Nanobody design against a lysozyme inhibitor domain

A proline sits in a loop of the target, a C-type lysozyme inhibitor domain-containing protein from Rhodobacterales. The starting nanobody gathers several side chains around it and lays CDR3 along the neighbouring strands.

Target: MCRLILTLIFLTTPLGATPVDGVYDGFDCTAPVSDQRVMIQGDQLIYYESSCRLTDPQTVEGWEGATLYWANCRGEGQDWRERTLLMTRMGGDLIVIGDGWAERYAPCLNQQQGAD

Starting nanobody: QVQLQESGGGLVQAGGSLRLSCAASGRFVGHFDNGWFRKAPGKEREFVAAIIPSNNSTYYADSVKGRFAFSRDNAKNTVYLQMNSLKPEDTAVYYCVALGLLEDDDGLFTLEIYWGQGTQVTVSS

The predicted pose of the binder on its target:
Amino acid sequence: MCRLILTLIFLTTPLGATPVDGVYDGFDCTAPVSDQRVMIQGDQLIYYESSCRLTDPQTVEGWEGATLYWANCRGEGQDWRERTLLMTRMGGDLIVIGDGWAERYAPCLNQQQGAD
Amino acid sequence: QVQLQESGGGLVQAGGSLRLSCAASGRFVGHFDNGWFRKAPGKEREFVAAIIPSNNSTYYADSVKGRFAFSRDNAKNTVYLQMNSLKPEDTAVYYCVALGLLEDDDGLFTLEIYWGQGTQVTVSS
Repeated sequence: MCRLILTLIFLTTPLGATPVDGVYDGFDCTAPVSDQRVMIQGDQLIYYESSCRLTDPQTVEGWEGATLYWANCRGEGQDWRERTLLMTRMGGDLIVIGDGWAERYAPCLNQQQGAD
Repeated sequence: QVQLQESGGGLVQAGGSLRLSCAASGRFVGHFDNGWFRKAPGKEREFVAAIIPSNNSTYYADSVKGRFAFSRDNAKNTVYLQMNSLKPEDTAVYYCVALGLLEDDDGLFTLEIYWGQGTQVTVSS
């Protein structure tokens, strides 16, 4: 059909639904067993033994790198729904803020520590 | 229901080598962390080696650095620990561990931790 349009779409496609996609850890990215590992993949915020599907993204005026969602979560036989704010800078920490809690996670992507 | 199966343990003289294998079976999806821990009698379980999925870098405890080499064969869902220049203090049960994704019936993923049963390594002087 339109070969040129597809090429421009690939070169100019916006960031994905969650621009913070990646692997993160609240403790130590070099630990192979961590219950503080978090993954963001597409519309999923994935925790140890629970996960959330993120919907209704809203940017926050004046806060670059912050996106507010409804998180539709499941874990250990329970379902719940909460507002969740994700904030990160490129190559920086992921900050997750929920109802009454906040956590900081270090990125595990493209780290070169211990690579000897 | 993911299962990890270790093999390759045994008795070896100091200065010798062994290669441990850990094969995963069952439903795994996506990339996952793999590592090795060991437990000697009277000691707490300690970290030995791991691979970081994002860049395939490997990490080692100071006590084994330069002697052990971790590798992964994704096509076989298997990880290996090459252990060289073995010392009596390396005597332990070695456990394979994986942090991986488990998909439920609704397409949601969760992170889960799986441990193998362990394989005994004994280094005699």

All structures here are computed, and each outcome is inferred from the modelled interface rather than measured. Every trial makes replacements in the parent, the best nanobody so far. Numbering runs sequentially along each chain and follows no antibody scheme.

1. Q: In which direction do G107N and I113E together push predicted binding?

A: Sharply downward. In the parent's CDR3, the Gly107 backbone hydrogen-bonds to target Gln44, and Ile113 lies against target Val33 and Tyr48. The variant has no reliable pose. Lost glycine flexibility or a charge in a hydrophobic spot could be responsible.

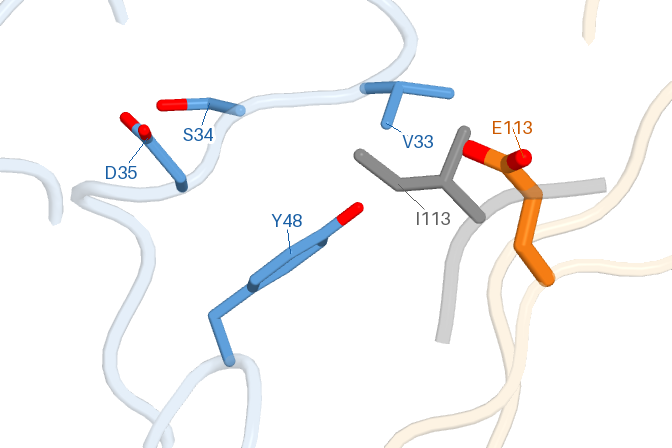
I113E near target Val33, Asp35 and Tyr48, with the old side chain gray, the new one orange and the target's residues blue. These views use one predicted model apiece and draw its polar contacts as dashes; the text counts only contacts that most of the models share.

2. Q: Is the target expected to be bound less tightly after D33W?

A: Yes, less tightly. Asp33 in CDR1 touches target Pro32 and forms a salt bridge with target Arg37. Tryptophan covers target Thr30, Ala31 and Pro32 and hydrogen-bonds to that loop's backbone, but the bridge disappears and the pose shifts. The new contacts apparently do not repay those costs.

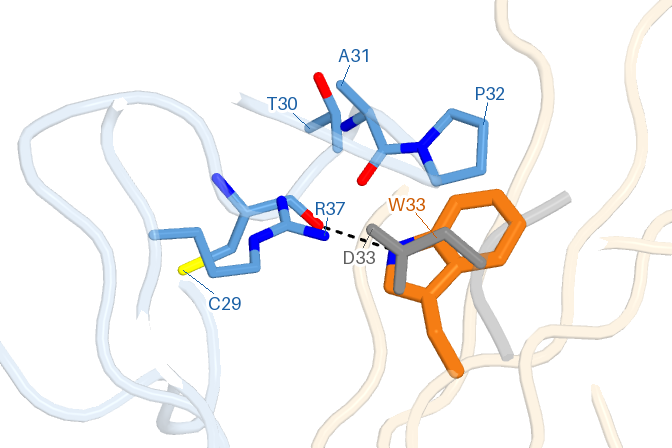
D33W with target Cys29 through Pro32 and Arg37.

3. Q: How does F109L affect the computed thermodynamic favourability of binding?

A: It is essentially unaffected, so the parent stays. Leucine at this CDR3 position keeps the backbone hydrogen bonds to target Gln44 and Ser51 and the contact with target Ile46, losing only the packing against Gln44. The aromatic ring seems dispensable.

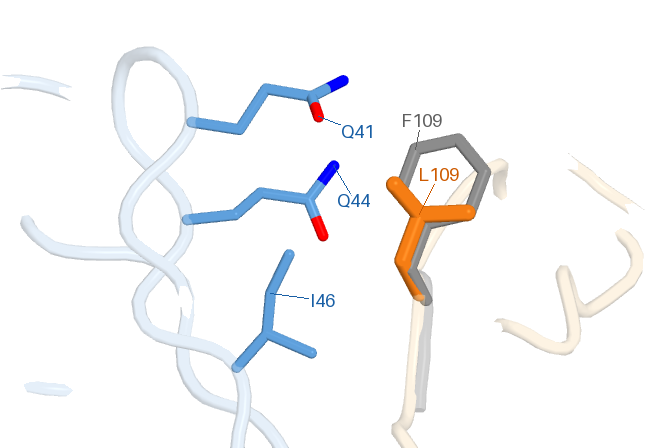
F109L with target Gln41, Gln44 and Ile46.

4. Q: Which predicted bin does G35L belong in: stronger binder, weaker binder, or no change?

A: Weaker binder, by a wide margin. Gly35 in CDR1 only grazes target Pro32, and with leucine no dependable pose emerges. There is probably no room for a bulky side chain beside the proline.

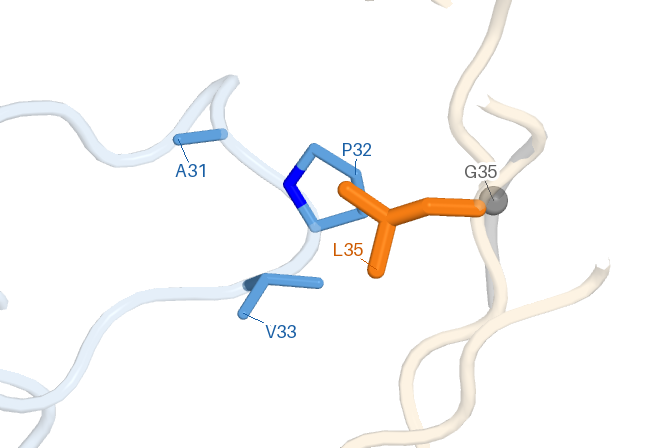
G35L laid onto the parent's pose, with target Ala31, Pro32 and Val33.

5. Q: Can you tell whether L111V damages the modelled interface?

A: Yes, binding likely suffers badly. Leu111 in CDR3 nestles among target Arg37, Val38, Ile46 and Tyr47, while its backbone pairs with that of target Tyr47 and Glu49. The valine variant cannot be placed with confidence, perhaps because the shorter side chain underfills this pocket.

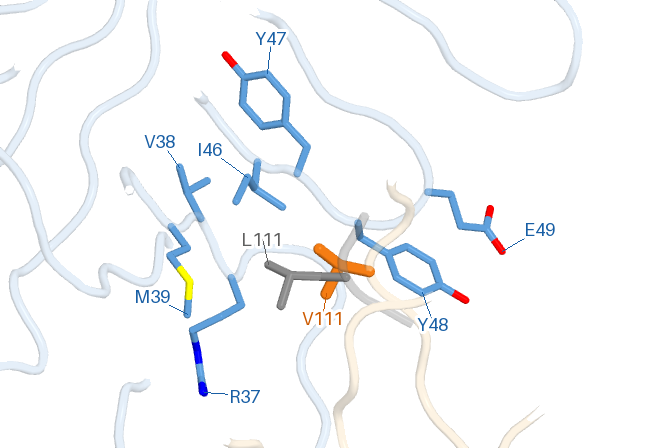
L111V laid onto the parent's pose, with target Arg37 through Met39 and Ile46 through Glu49.

6. Q: Which way does F32L push predicted binding?

A: Upward, and the variant becomes the parent. Neither residue at this CDR1 position touches the target steadily, so the effect is probably indirect. Binder Asp33 and Leu99 now reach target Val33, with Asp33 also hydrogen-bonding to its backbone, while binder Phe37 and Ala50 leave target Pro32.

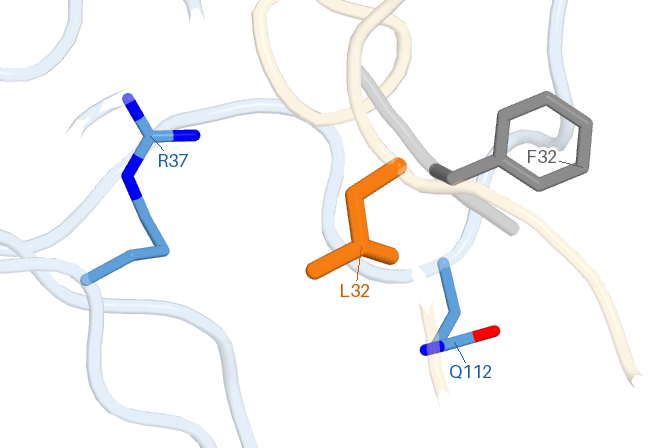
F32L with target Arg37 and Gln112.

7. Q: Will the target be bound less tightly after N55T, according to the prediction?

A: No, more tightly, and this is the new parent. Asn55 in CDR2 merely brushes target Cys29, Thr30, Leu109 and Asn110. Threonine settles against Cys29, a contact its methyl group may favour.

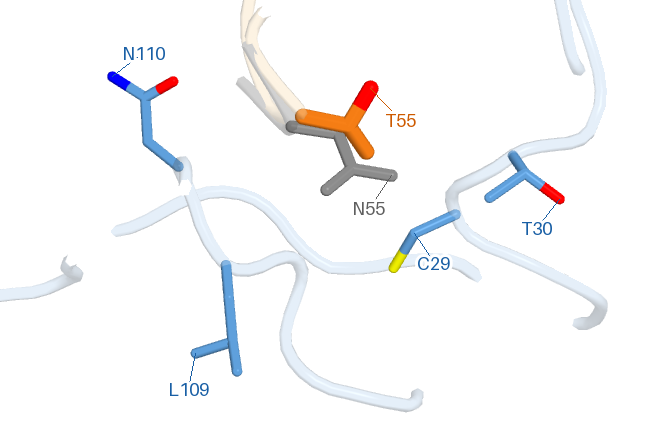
N55T with target Cys29, Thr30, Leu109 and Asn110.

8. Q: How is the computed favourability of binding affected by D106R together with I113V?

A: It goes down steeply. In CDR3, Asp106 forms a salt bridge with target Arg74. Arginine puts a like charge there, although it gains a bridge to target Asp79 and a backbone hydrogen bond with target Arg53. Val113 keeps isoleucine's contacts with target Val33 and Tyr48 but loses target Asp35. Repulsion is a plausible cause, though neither replacement is tested alone.

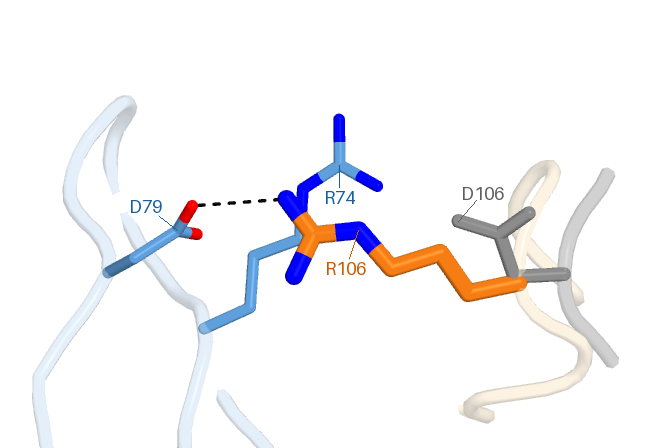
D106R with target Arg74 and Asp79.

9. Q: Is G30A plus F109K predicted to give a stronger binder, a weaker binder, or no change?

A: A stronger binder, and both replacements pass into the parent. Position 30 in CDR1 has no lasting target contact before or after. Lys109 preserves the backbone bonds and the contact with target Ile46, stops packing on target Gln44, and adds a hydrogen bond to target Gln41. A long chain with a polar tip may suit this spot, but the credit belongs to the pair.

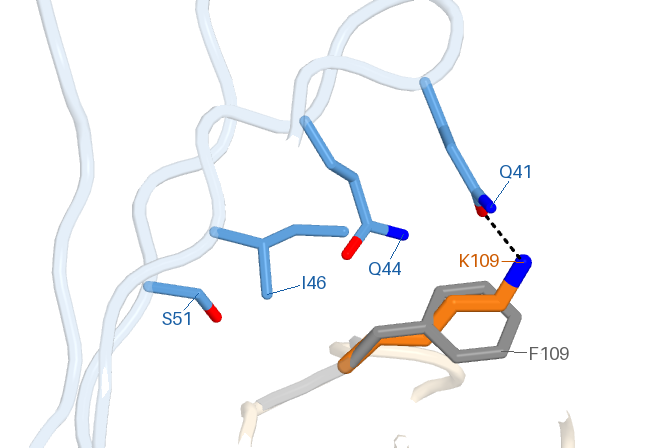
F109K with target Gln41, Gln44, Ile46 and Ser51.

10. Q: Does L108Y damage the modelled interface?

A: No, binding likely holds, and the parent keeps leucine. Both side chains at this CDR3 position rest against target Arg53 and Arg74. Neighbouring binder residues pick up contacts, including a backbone hydrogen bond from Gly107 to target Arg53, without evident benefit.

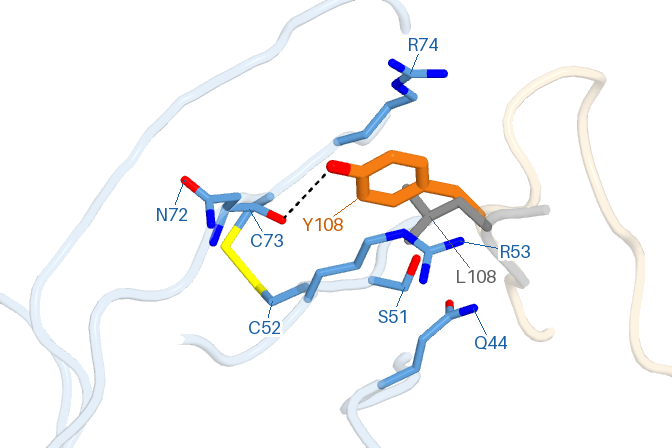
L108Y with target Gln44, Ser51, Arg53 and Arg74.

11. Q: In which direction do I52L and V97L move predicted binding?

A: Far downward. Ile52 in CDR2 presses on target Thr30 and Pro32, whereas leucine only skims target Cys29 and Leu109. Position 97 in CDR3 touches target Val33 either way, but binder Asp33 loses its hold on that valine. A poorer fit to the loop is likely, though this trial cannot apportion the blame.

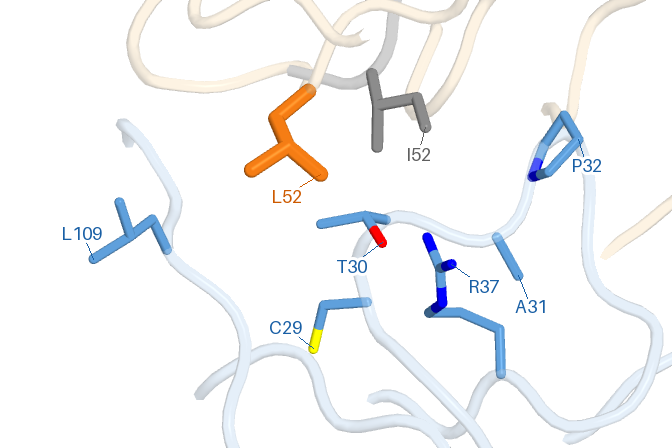
I52L with target Cys29 through Pro32, Arg37 and Leu109.

12. Q: Should we expect the target to be bound less tightly after D104E and T110V?

A: No, about equally tightly, so neither CDR3 replacement is kept. Glu104 touches target Arg74 but lacks aspartate's salt bridge. Val110, similar in shape to threonine, still lies against target Glu49 and Ser50. That bridge and the threonine hydroxyl appear nonessential, unless the two effects cancel.

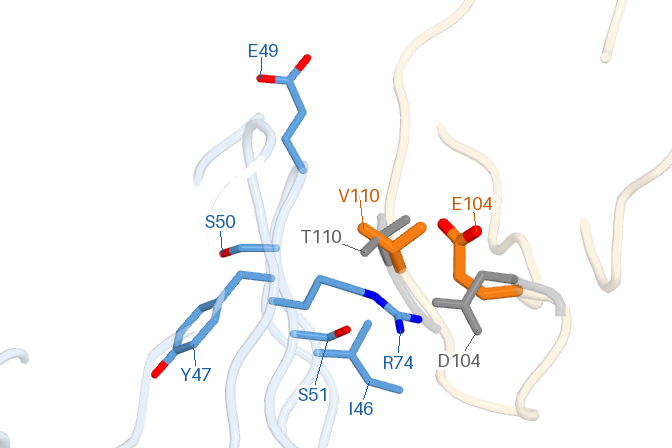
T110V and D104E with target Glu49, Ser50 and Arg74.

13. Q: What does S54L do to the computed thermodynamic favourability of binding?

A: It goes down. Serine and leucine at this CDR2 position both contact target Val23 and Cys108, but binder Thr55 loses target Cys29. The extra bulk may nudge its neighbour out of place.

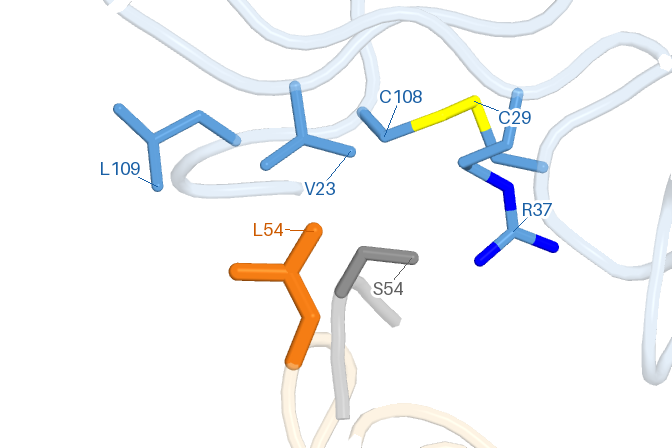
S54L with target Val23, Cys29 and Cys108.

14. Q: Made in the current parent, does L111V fall under stronger binder, weaker binder, or no change in the prediction?

A: Much weaker binder. This time there is a pose to inspect. Valine keeps the backbone pairing and touches target Ile46, Tyr47 and Tyr48, but misses target Arg37, Val38 and Met39, which leucine reaches. Spanning the pocket seems to matter.

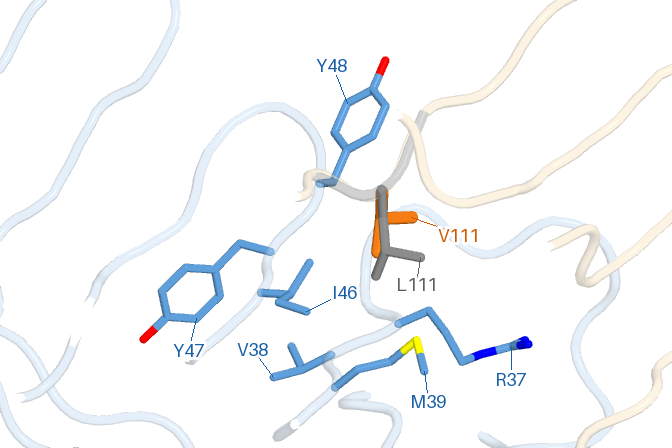
L111V with target Arg37 through Met39 and Ile46 through Tyr48.

15. Q: Can you say whether I52L alone damages the modelled interface?

A: Yes, binding likely suffers severely, even without V97L. Leucine again abandons target Thr30 and Pro32 and scarcely reaches target Cys29. Since the two residues are isomers, isoleucine's branching near the backbone is probably what fits this loop.

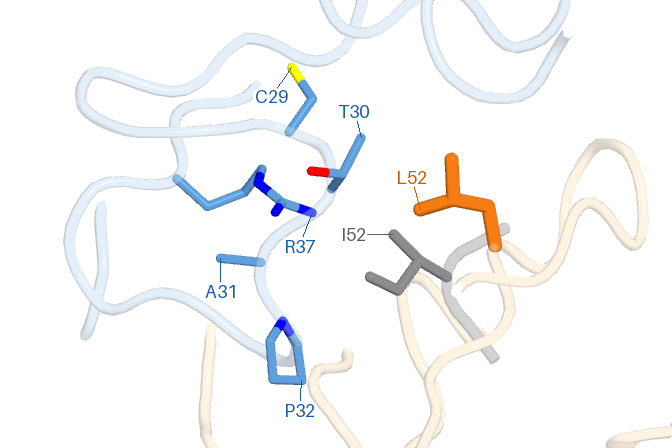
I52L with target Cys29 through Pro32 and Arg37.

16. Q: In which direction does L111N push predicted binding?

A: Steeply downward, with no trustworthy pose. Asparagine branches like leucine but is polar, so it probably cannot replace leucine's packing against target Val38, Met39 and Ile46. Together with valine, it suggests that the pocket needs both reach and hydrophobicity.

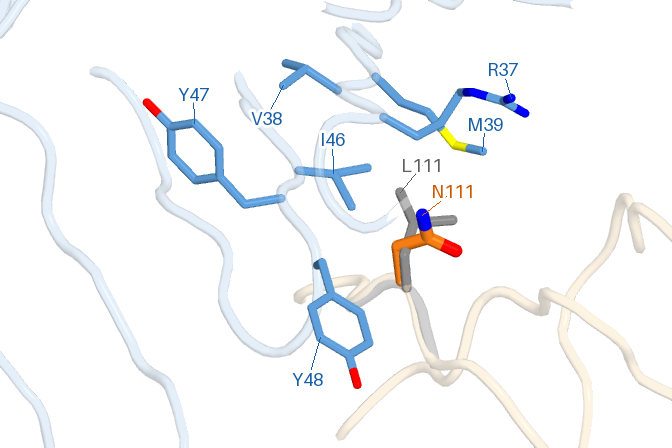
L111N with target Arg37 through Met39 and Ile46 through Tyr48.

The best design overall is the parent from trial 9, carrying G30A, F32L, N55T and F109K. Its interface is modelled with confidence, and it is predicted to bind far better than the starting nanobody.

Final nanobody: QVQLQESGGGLVQAGGSLRLSCAASGRFVAHLDNGWFRKAPGKEREFVAAIIPSTNSTYYADSVKGRFAFSRDNAKNTVYLQMNSLKPEDTAVYYCVALGLLEDDDGLKTLEIYWGQGTQVTVSS

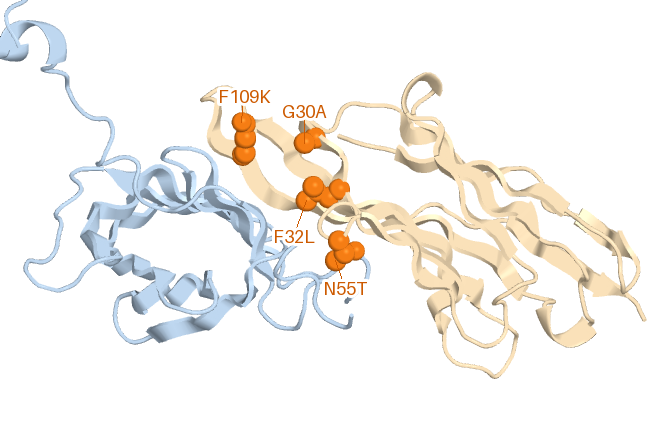
The final complex, with the target pale blue, the binder pale orange and the side chains that differ from the start as orange spheres.

Along the target's strands, the predictions favour leucine at binder position 111, paired by its backbone with target Tyr47 and Glu49 and reaching across to target Val38 and Met39. At the target's Pro32 loop, they favour the binder's β-branched Ile52, small Ser54, Thr55 and Gly35, with Asp33 bridging to target Arg37. Binder Leu32 seems to help indirectly.

Less certainly, because the replacements came in pairs, they favour binder Lys109 reaching target Gln41 (with binder Ala30), Asp106 facing target Arg74, Gly107, and Ile113 against target Val33 and Tyr48. Binder positions 104, 108 and 110 tolerate the alternatives tried. The predictions argue against a shorter or polar side chain at binder position 111, leucine at 52, bulk at 33, 35 or 54, and probably positive charge at 106.